A phenylalanine on a helix of the target, a YdhG-like domain-containing protein from Dysgonomonas, lies amid the site considered here, with glutamines beside it and an aspartate-bearing loop nearby. The binder is a nanobody. All structures are computed, and each change in binding is a prediction rather than a measurement.

Target sequence: MELRPIDSYFLQHNDHINVCLQFLRQHILNLDENISESWKYEMPFFVYKKQMCCYLWVHKKLNQPYIGIVEGALVNNPALIQEGRARMKILLINPYEDLPMETINDILQQMLAIYKK

Starting nanobody: QVQLQESGGGLVQAGGSLRLSCTYSGQSIRNSFSGWFRQAPGKERETVATIDASGSDIQYADAVKGRFTISRDNAKDTVYLEMNSLKPEDTAVYYCASLSEHNKKTYRINWGQGTQVTVSS

Backbone model:
Amino acid sequence: MELRPIDSYFLQHNDHINVCLQFLRQHILNLDENISESWKYEMPFFVYKKQMCCYLWVHKKLNQPYIGIVEGALVNNPALIQEGRARMKILLINPYEDLPMETINDILQQMLAIYKK
Amino acid sequence: QVQLQESGGGLVQAGGSLRLSCTYSGQSIRNSFSGWFRQAPGKERETVATIDASGSDIQYADAVKGRFTISRDNAKDTVYLEMNSLKPEDTAVYYCASLSEHNKKTYRINWGQGTQVTVSS
């Protein structure tokens, strides 16, 4: 039986990164009944009513999972960084430390509000 | 403080079955993201199966799909891994993990101590 590419992505990393990414996958899907996941640009994107809002990836230099915010310019949180991106911003997450859920939820709720207008 | 205790490991012949249990203490599992992981000799620890807090979103590694079943029992604060049709390559130390609220601002990944599963040919 063959796994979908998005399923394989969430199984291929080391244990700490996998736990973090799989938790974040479920956390984002549970934000709203209108959020679904999609395999776009060889990455796991999350979509609100067919509009891509965020994605999950791993920063290769830092070896840290991150949440990428498609409309990053519209979300205000000091933990978001841009790193030369045109409009997208990322939240880096250290999988070896406690996950900063207050920060994560603040960013995700601001993000979701953009699309629920 | 959340503590995780695995049990149910052991020696079993190929084709056999085992049921692993992971019992939580210090916090209910009702709001925890949980999973089973394994580490074979000389390898990194890999994902075997995960289950979300509701019990409705379950993911399996390709190598165990169709043979292993993860489940949760909130009344017993326990996560299970039913392992059927066991193969020698399933030999590993099996760890449970949970990701749950540590305080109002953070979640923490907690790991069990591991239980050995050995599958003889």
């Amino acid at each position: 039986m063959e796994l979908r590419p998005i399923d394989s992505y969430f199984l291929q990393h080391n244990d700490h990164i996998n736990v973090c990414l799989q938790f974040l996958r479920q956390h984002i899907l549970n934000l709203d009944e209108n959020i679904s996941e999609s395999w776009k640009y060889e990455m796991p994107f999350f979509v609100y009513k067919k509009q891509m809002c965020c994605y999950l990836w791993v920063h290769k230099k830092l070896n840290q999972p991150y949440i990428g915010i498609v409309e990053g310019a519209l979300v205000n949180n000091p933990a978001l960084i841009q790193e030369g991106r045109a409009r997208m911003k990322i939240l880096l997450i250290n999988p070896y430390e406690d996950l900063p859920m207050e920060t994560i939820n603040d960013i995700l709720q601001q993000m979701l509000a953009i699309y629920k207008k | 403080q959340v503590q995780l205790q695995e049990s149910g490991g052991g020696l079993v012949q190929a084709g056999g079955s085992l049921r692993l249990s992971c019992t939580y203490s210090g916090q209910s599992i009702r709001n925890s993201f949980s999973g089973w992981f394994r580490q074979a000799p000389g390898k990194e620890r890999e994902t075997v199966a995960t289950i979300d807090a509701s019990g409705s979103d379950i993911q399996y590694a390709d190598a165990v799909k169709g043979r292993f079943t993860i489940s949760r029992d909130n009344a017993k604060d326990t996560v299970y891994l039913e392992m059927n049709s066991l193969k020698p390559e399933d030999t590993a130390v099996y760890y449970c993990a949970s990701l749950s609220e540590h305080n109002k601002k953070t979640y923490r990944i907690n790991w069990g101590q591991g239980t050995q599963v050995t599958v003889s040919s």

Numbering runs sequentially along each chain, not by an antibody scheme. At the start, CDR1 and CDR3 meet over that phenylalanine, target F23. CDR3 also runs along target D98 to E102, while the framework covers target L11, D15, H16 and V19. Each candidate makes one replacement in the incumbent, the best design so far.

The first candidate is Y107V, in CDR3. The tyrosine rests against target F23 and M101 and shares a backbone hydrogen bond with target L99. Predicted binding is greatly reduced. The complex cannot be modelled reliably, so the valine's contacts are unknown. Lost bulk or branching next to the backbone could be responsible.

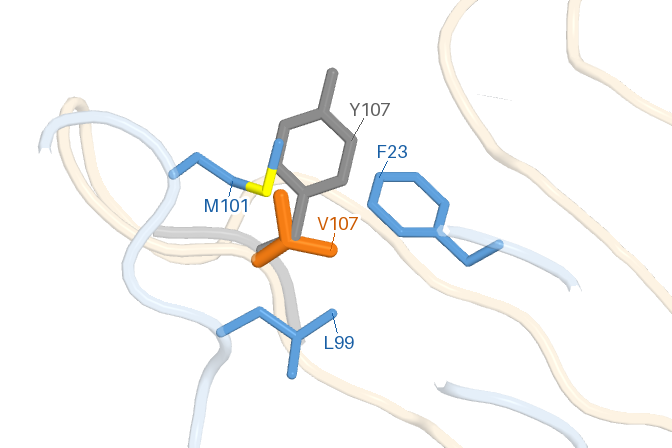
Y107V beside target F23, L99 and M101, with the old side chain gray, the new one orange and target residues blue. Each close-up shows one of several predicted models, with close polar atoms joined by dashes; only those that persist from model to model count as bonds in the text.

F33L replaces a CDR1 ring that lies across target Q22, F23 and Q26. It is expected to hurt. Leucine holds on to target F23 but loses both glutamines, which suggests that a broad, flat ring covers this helix face better than an aliphatic chain.

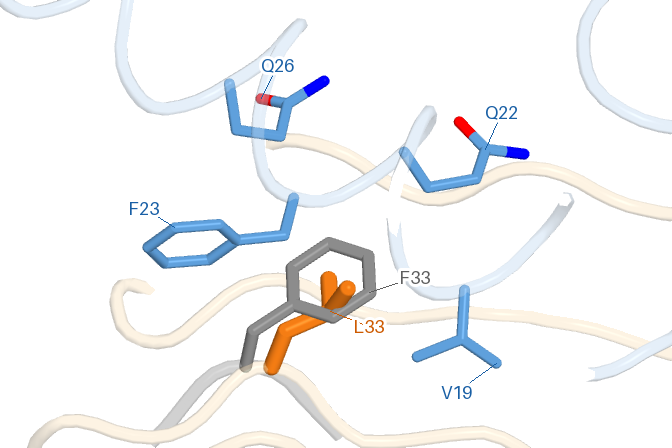
F33L with target V19, Q22, F23 and Q26.

In CDR2, T50S removes a methyl group from a threonine that only grazes target Q22. The replacement is predicted to be harmless, without displacing the incumbent. Serine brushes target Q22 and Q26, and binder T47 gains a hydrogen bond to Q22. The methyl apparently contributes little.

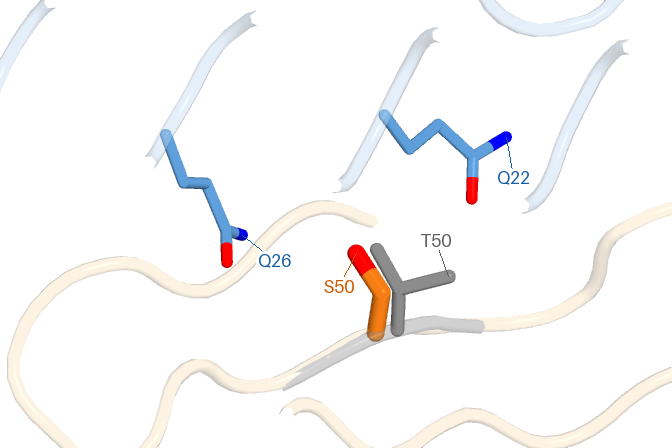
T50S with target Q22 and Q26.

T106Q lengthens a CDR3 side chain that sits against target D98. This is predicted to be very harmful, and no dependable arrangement of the complex emerges. One possibility is that the compact threonine helps shape the stretch where its neighbors, binder K105 and Y107, pair with the target backbone.

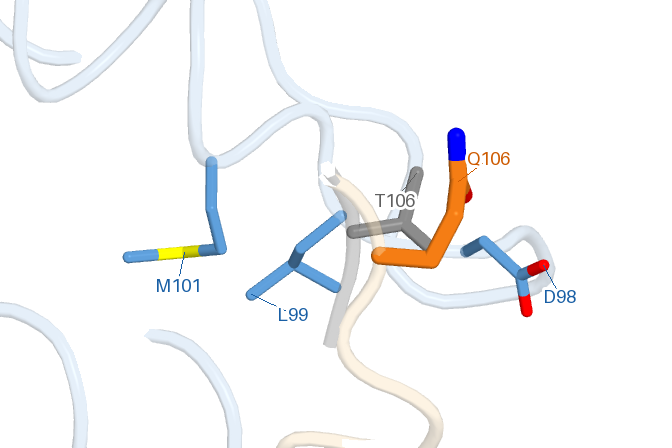
T106Q near target D98, L99 and M101.

Next comes K105H. The lysine lies against target E102, forms a salt bridge with it, and makes backbone hydrogen bonds with target M101 and E102. Predicted binding is essentially unchanged, so the lysine stays. Histidine keeps everything but the salt bridge. Meanwhile binder H102 and T106 gain hydrogen bonds to target D98, and binder R108 eases away from it. Either the salt bridge matters little or the new bonds offset its loss.

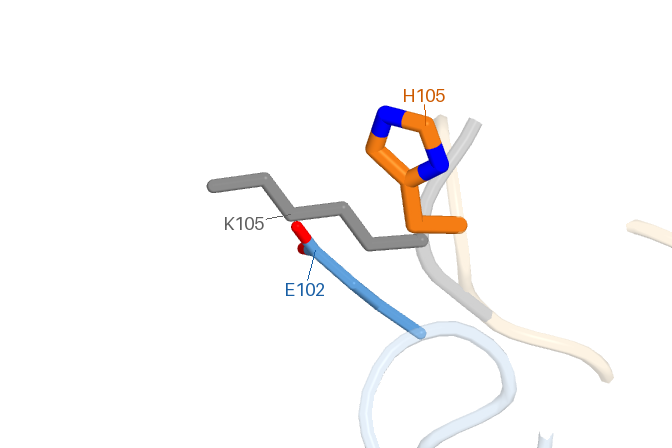
K105H beside target E102.

F33V puts a small, branched residue in place of the ring spanning target Q22, F23 and Q26. Predicted binding is reduced. Valine reaches only F23. Elsewhere, binder R45 sits less snugly on target D15, and binder K105 loses its backbone bond to target E102. As with leucine, hydrophobicity alone seems not to make up for the ring's coverage.

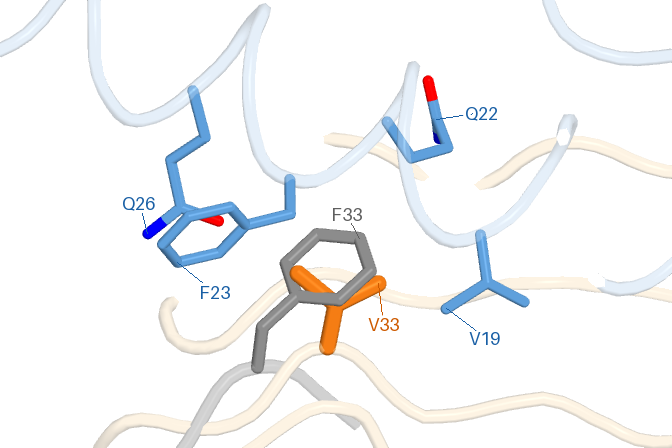
F33V with target V19, Q22, F23 and Q26.

L99V shortens the binder's own L99, a CDR3 residue in contact with target F23 and target L99. The replacement is predicted to be helpful, and this candidate becomes the incumbent. Valine retains only F23, but binder Y107 now leans on target L99. At target D98, binder H102 gains contact and T106 a hydrogen bond, while R108 loses its close packing. The smaller side chain may let CDR3 settle better against the target loop.

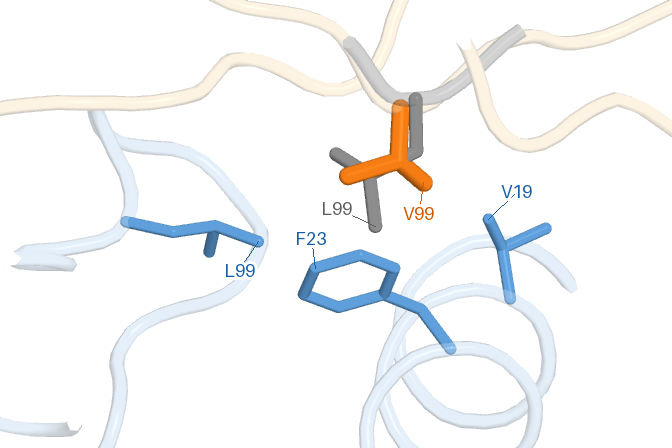
Binder L99V among target V19, F23 and L99.

S56T adds a methyl group to a CDR2 serine with no lasting contact to the target. It is expected to make little difference and is not carried forward. Threonine likewise stays off the interface, which probably explains the result. A new contact between binder D62 and target M1 brings no evident benefit.

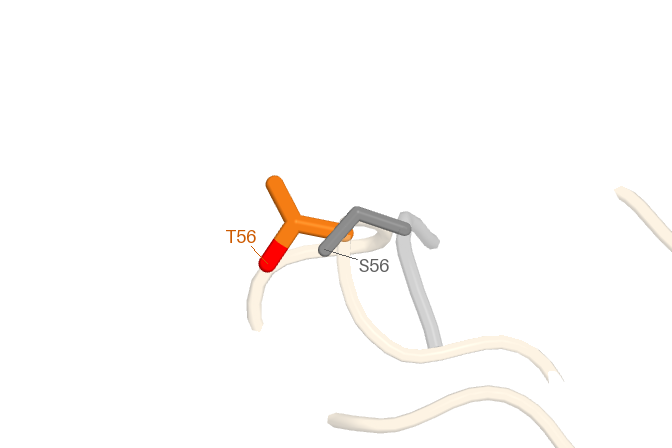
S56T, with no target residue near enough to draw.

With N103T, the residue replaced is a CDR3 asparagine that just skims target D98. Predicted binding is improved, and T103 joins V99 in the incumbent. Threonine touches D98 just as lightly, so the contacts do not explain the gain. An effect on loop conformation is possible.

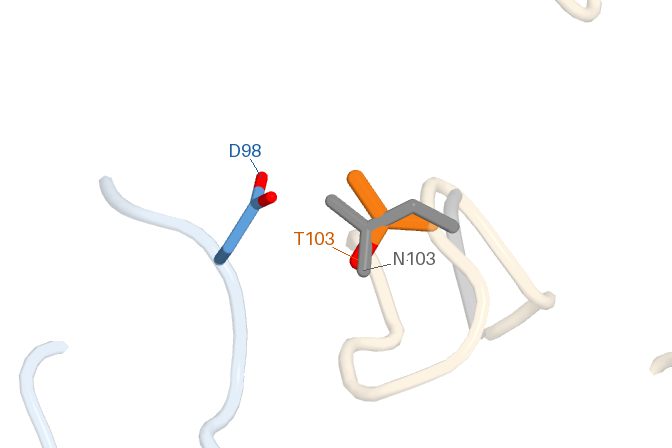
N103T near target D98.

T103A then trims that threonine, with its glancing contact to target D98, to a methyl side chain. This is predicted to be harmful, and threonine remains. Alanine makes no persistent contact. Since threonine outperforms both a larger polar residue and a smaller nonpolar one, its particular shape may support the loop.

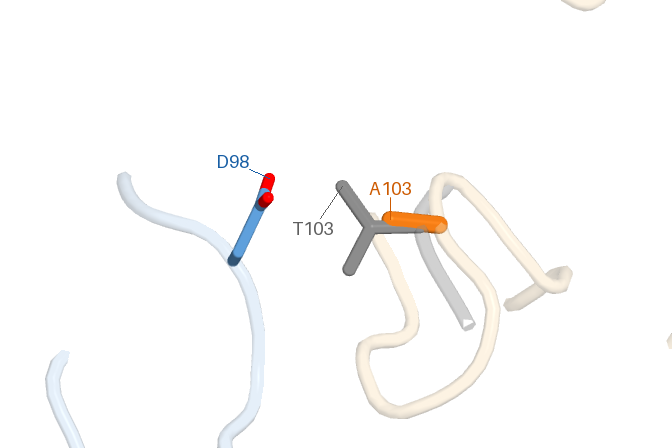
T103A near target D98.

R108K keeps the positive charge at a CDR3 position where arginine forms a salt bridge with target D98. Predicted binding stays about level, and the incumbent keeps arginine. Lysine only brushes D98 and forms no bridge, suggesting that this charge pair adds little. An uncharged residue here goes untested.

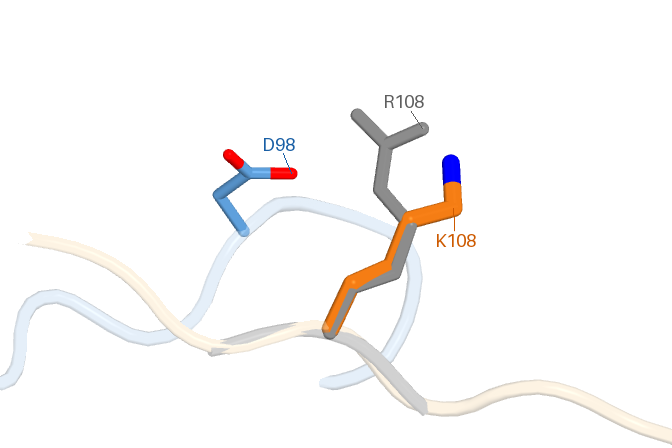
R108K beside target D98.

F33K brings a flexible, charged chain to the place where phenylalanine covers target Q22, F23 and Q26. It is expected to hurt severely. The modelling gives no trustworthy placement of the nanobody. A likely reason is that lysine both gives up the ring and sets a charge against nonpolar target F23, where it would have to shed water.

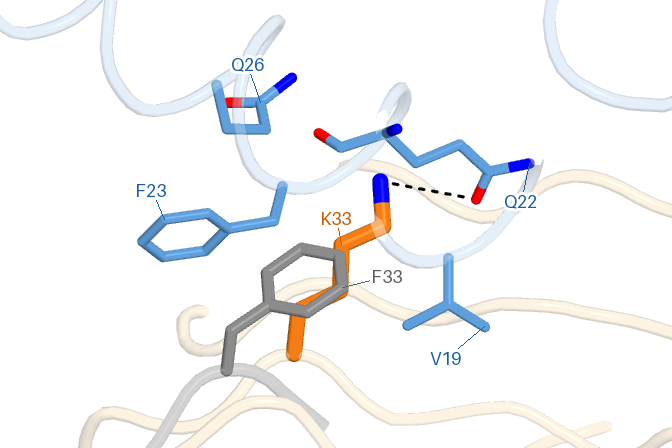
F33K with target V19, Q22, F23 and Q26.

D57S exchanges a CDR2 aspartate lying against target Q26 for a smaller, neutral residue. The replacement is expected to help, and it enters the incumbent. Serine makes only faint contact with target Q26 and N30, so added packing is not the explanation. Removing a carboxylate that has no positive partner on the target may lower the cost of burying this edge.

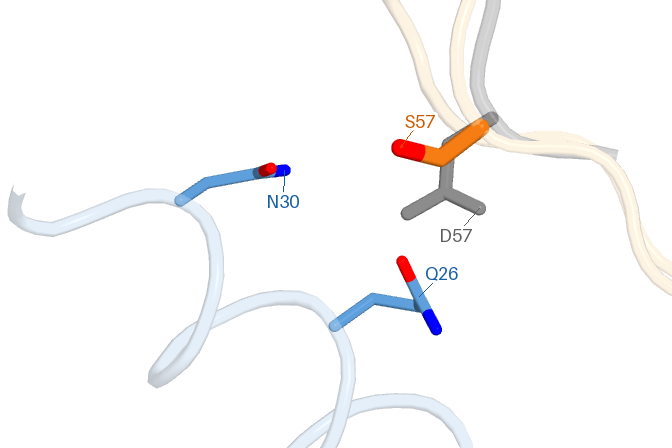
D57S with target Q26 and N30.

The candidate Y107I replaces a tyrosine that now contacts target F23, L99 and M101 and still pairs with the backbone of target L99. Predicted binding is sharply reduced. Isoleucine preserves the backbone bond and the F23 and M101 contacts but no longer packs against target L99. Hydrogen bonds from binder T106 to target D98 and binder D52 to target N30 disappear, while binder T50 gains one to target Q22. Like valine, isoleucine branches at the beta carbon, a shape that may fit poorly here.

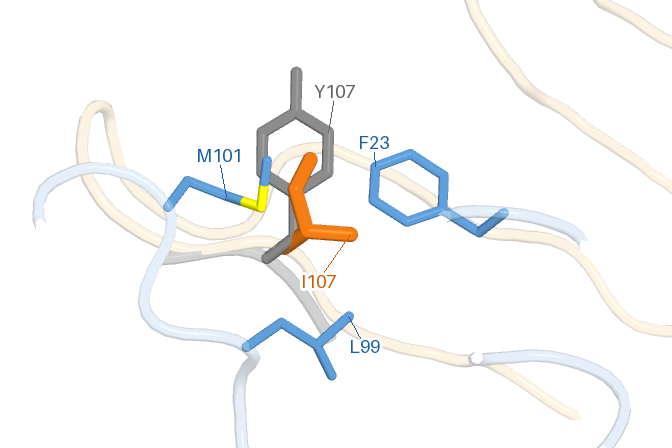
Y107I beside target F23, L99 and M101.

T50H installs an imidazole ring where threonine scarcely reaches target Q22. It is predicted to be helpful, giving a new incumbent. Histidine lies squarely against Q22, binder D52 trades its hydrogen bond to target N30 for contact with target Q26, and binder I109 reaches target P95. The polar ring plausibly fills space beside the glutamine that threonine and serine leave open.

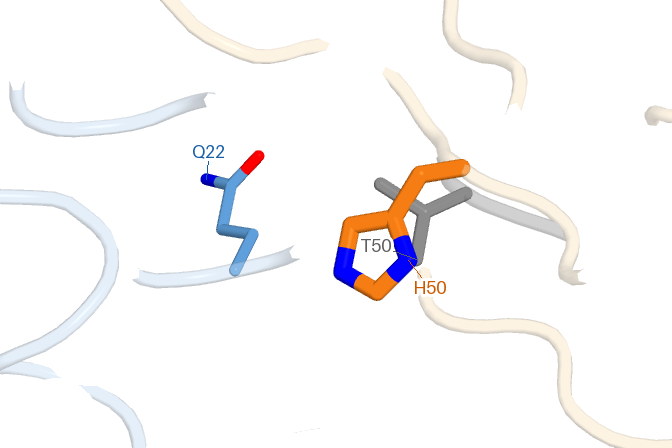
T50H beside target Q22.

I109S places a small polar residue in CDR3 where isoleucine nestles among target V19, C20 and P95. Predicted binding is reduced. Serine merely grazes target H16, V19 and P95, and closer packing of binder R108 on target D98 does not compensate. The cost probably comes from leaving a hydrophobic patch poorly covered.

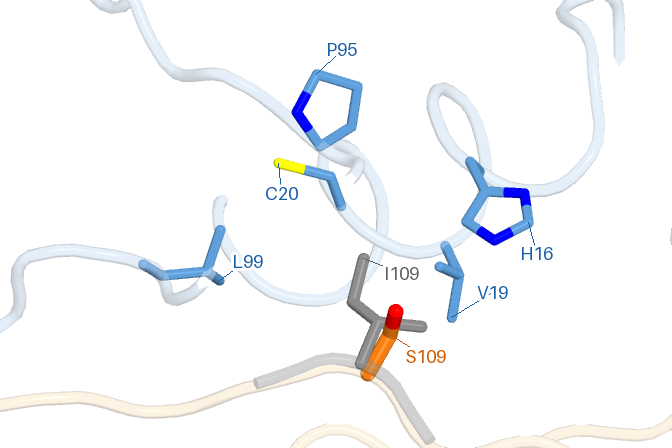
I109S among target H16, V19, C20, P95 and L99.

I109R swaps the same isoleucine, on target V19, C20 and P95, for a long, charged residue. This replacement is expected to hurt. Arginine still contacts V19 and P95 and adds hydrogen bonds to the backbone of target P95 and E97. However, it loses C20, binder H102 comes off target D98, and binder T106 loses its hydrogen bond there. The new polar bonds seem a poor trade for a compact nonpolar fit.

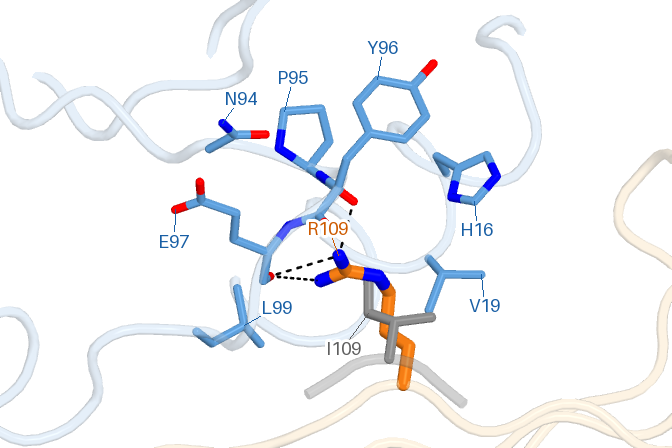
I109R with nearby target residues, including V19, P95 and E97.

T106M replaces the threonine that by now both touches target D98 and hydrogen-bonds to it. The predicted harm is large. Methionine spreads over target D98, L99 and P100 but lacks the hydrogen bond. Glutamine also fared badly, before that bond appeared, so the threonine's short, branched shape may matter as well as its hydroxyl.

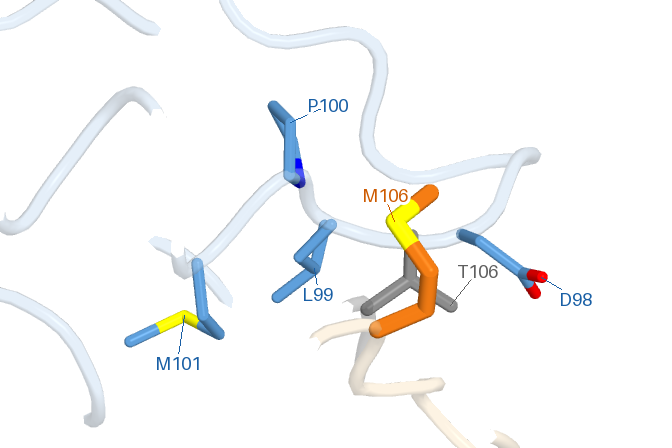
T106M along target D98, L99, P100 and M101.

Y107N substitutes a small amide for the tyrosine that rests on target F23, L99 and M101 and bonds to the backbone of target L99. It is predicted to be harmless, and the incumbent stands. Asparagine keeps only the backbone bond and the M101 contact. Binder H102 and T106 lose their hydrogen bonds to target D98, and binder I109 leaves target P95. The contacts do not explain this tolerance, but it suggests that beta branching, more than loss of the ring, accounts for the valine and isoleucine results.

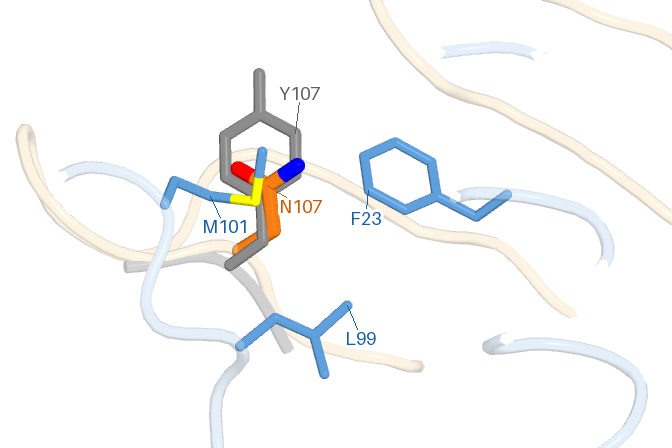
Y107N beside target F23, L99 and M101.

The best design overall carries L99V, N103T, D57S and T50H. Its predicted binding is greatly improved over the start, and its interface is modelled with confidence. In this structure, binder S57 lies against target Q26 and hydrogen-bonds to it.

Final nanobody: QVQLQESGGGLVQAGGSLRLSCTYSGQSIRNSFSGWFRQAPGKERETVAHIDASGSSIQYADAVKGRFTISRDNAKDTVYLEMNSLKPEDTAVYYCASVSEHTKKTYRINWGQGTQVTVSS

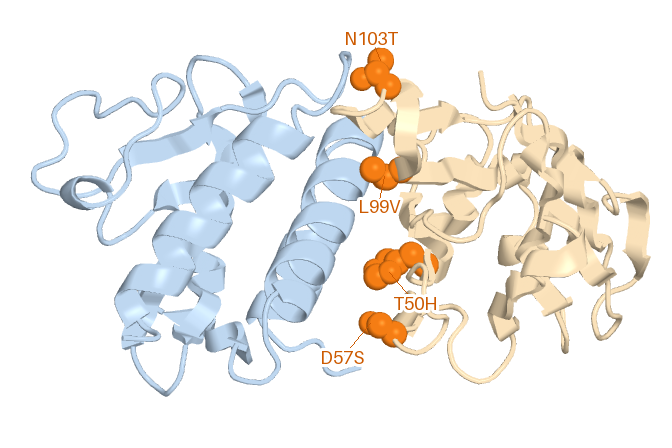
The whole final complex, with the target pale blue, the binder pale orange and side chains that differ from the start as orange spheres.

Against this target, the predictions favor a binder that covers the helix around target F23 while pairing its CDR3 backbone with target L99, M101 and E102. On the helix side, they favor phenylalanine at binder position 33, histidine at 50 against target Q22, a small neutral serine at 57, and nonpolar isoleucine at 109 over target V19, C20 and P95. Within CDR3, they prefer valine to leucine at 99, and threonine at both 103 and 106, near target D98. Binder position 107 accepts tyrosine or asparagine, and the salt bridges from 105 and 108 each appear dispensable. Framework residues F37, R45, T47, D62 and W111 complete the interface, though no candidate tests them.

The predictions weigh most heavily against lysine at binder position 33, long side chains at 106 and beta-branched ones at 107. They also disfavor smaller aliphatic residues at 33, alanine at 103, and serine or arginine at 109. Extra contacts alone do not ensure better predicted binding, as methionine at 106 and arginine at 109 show.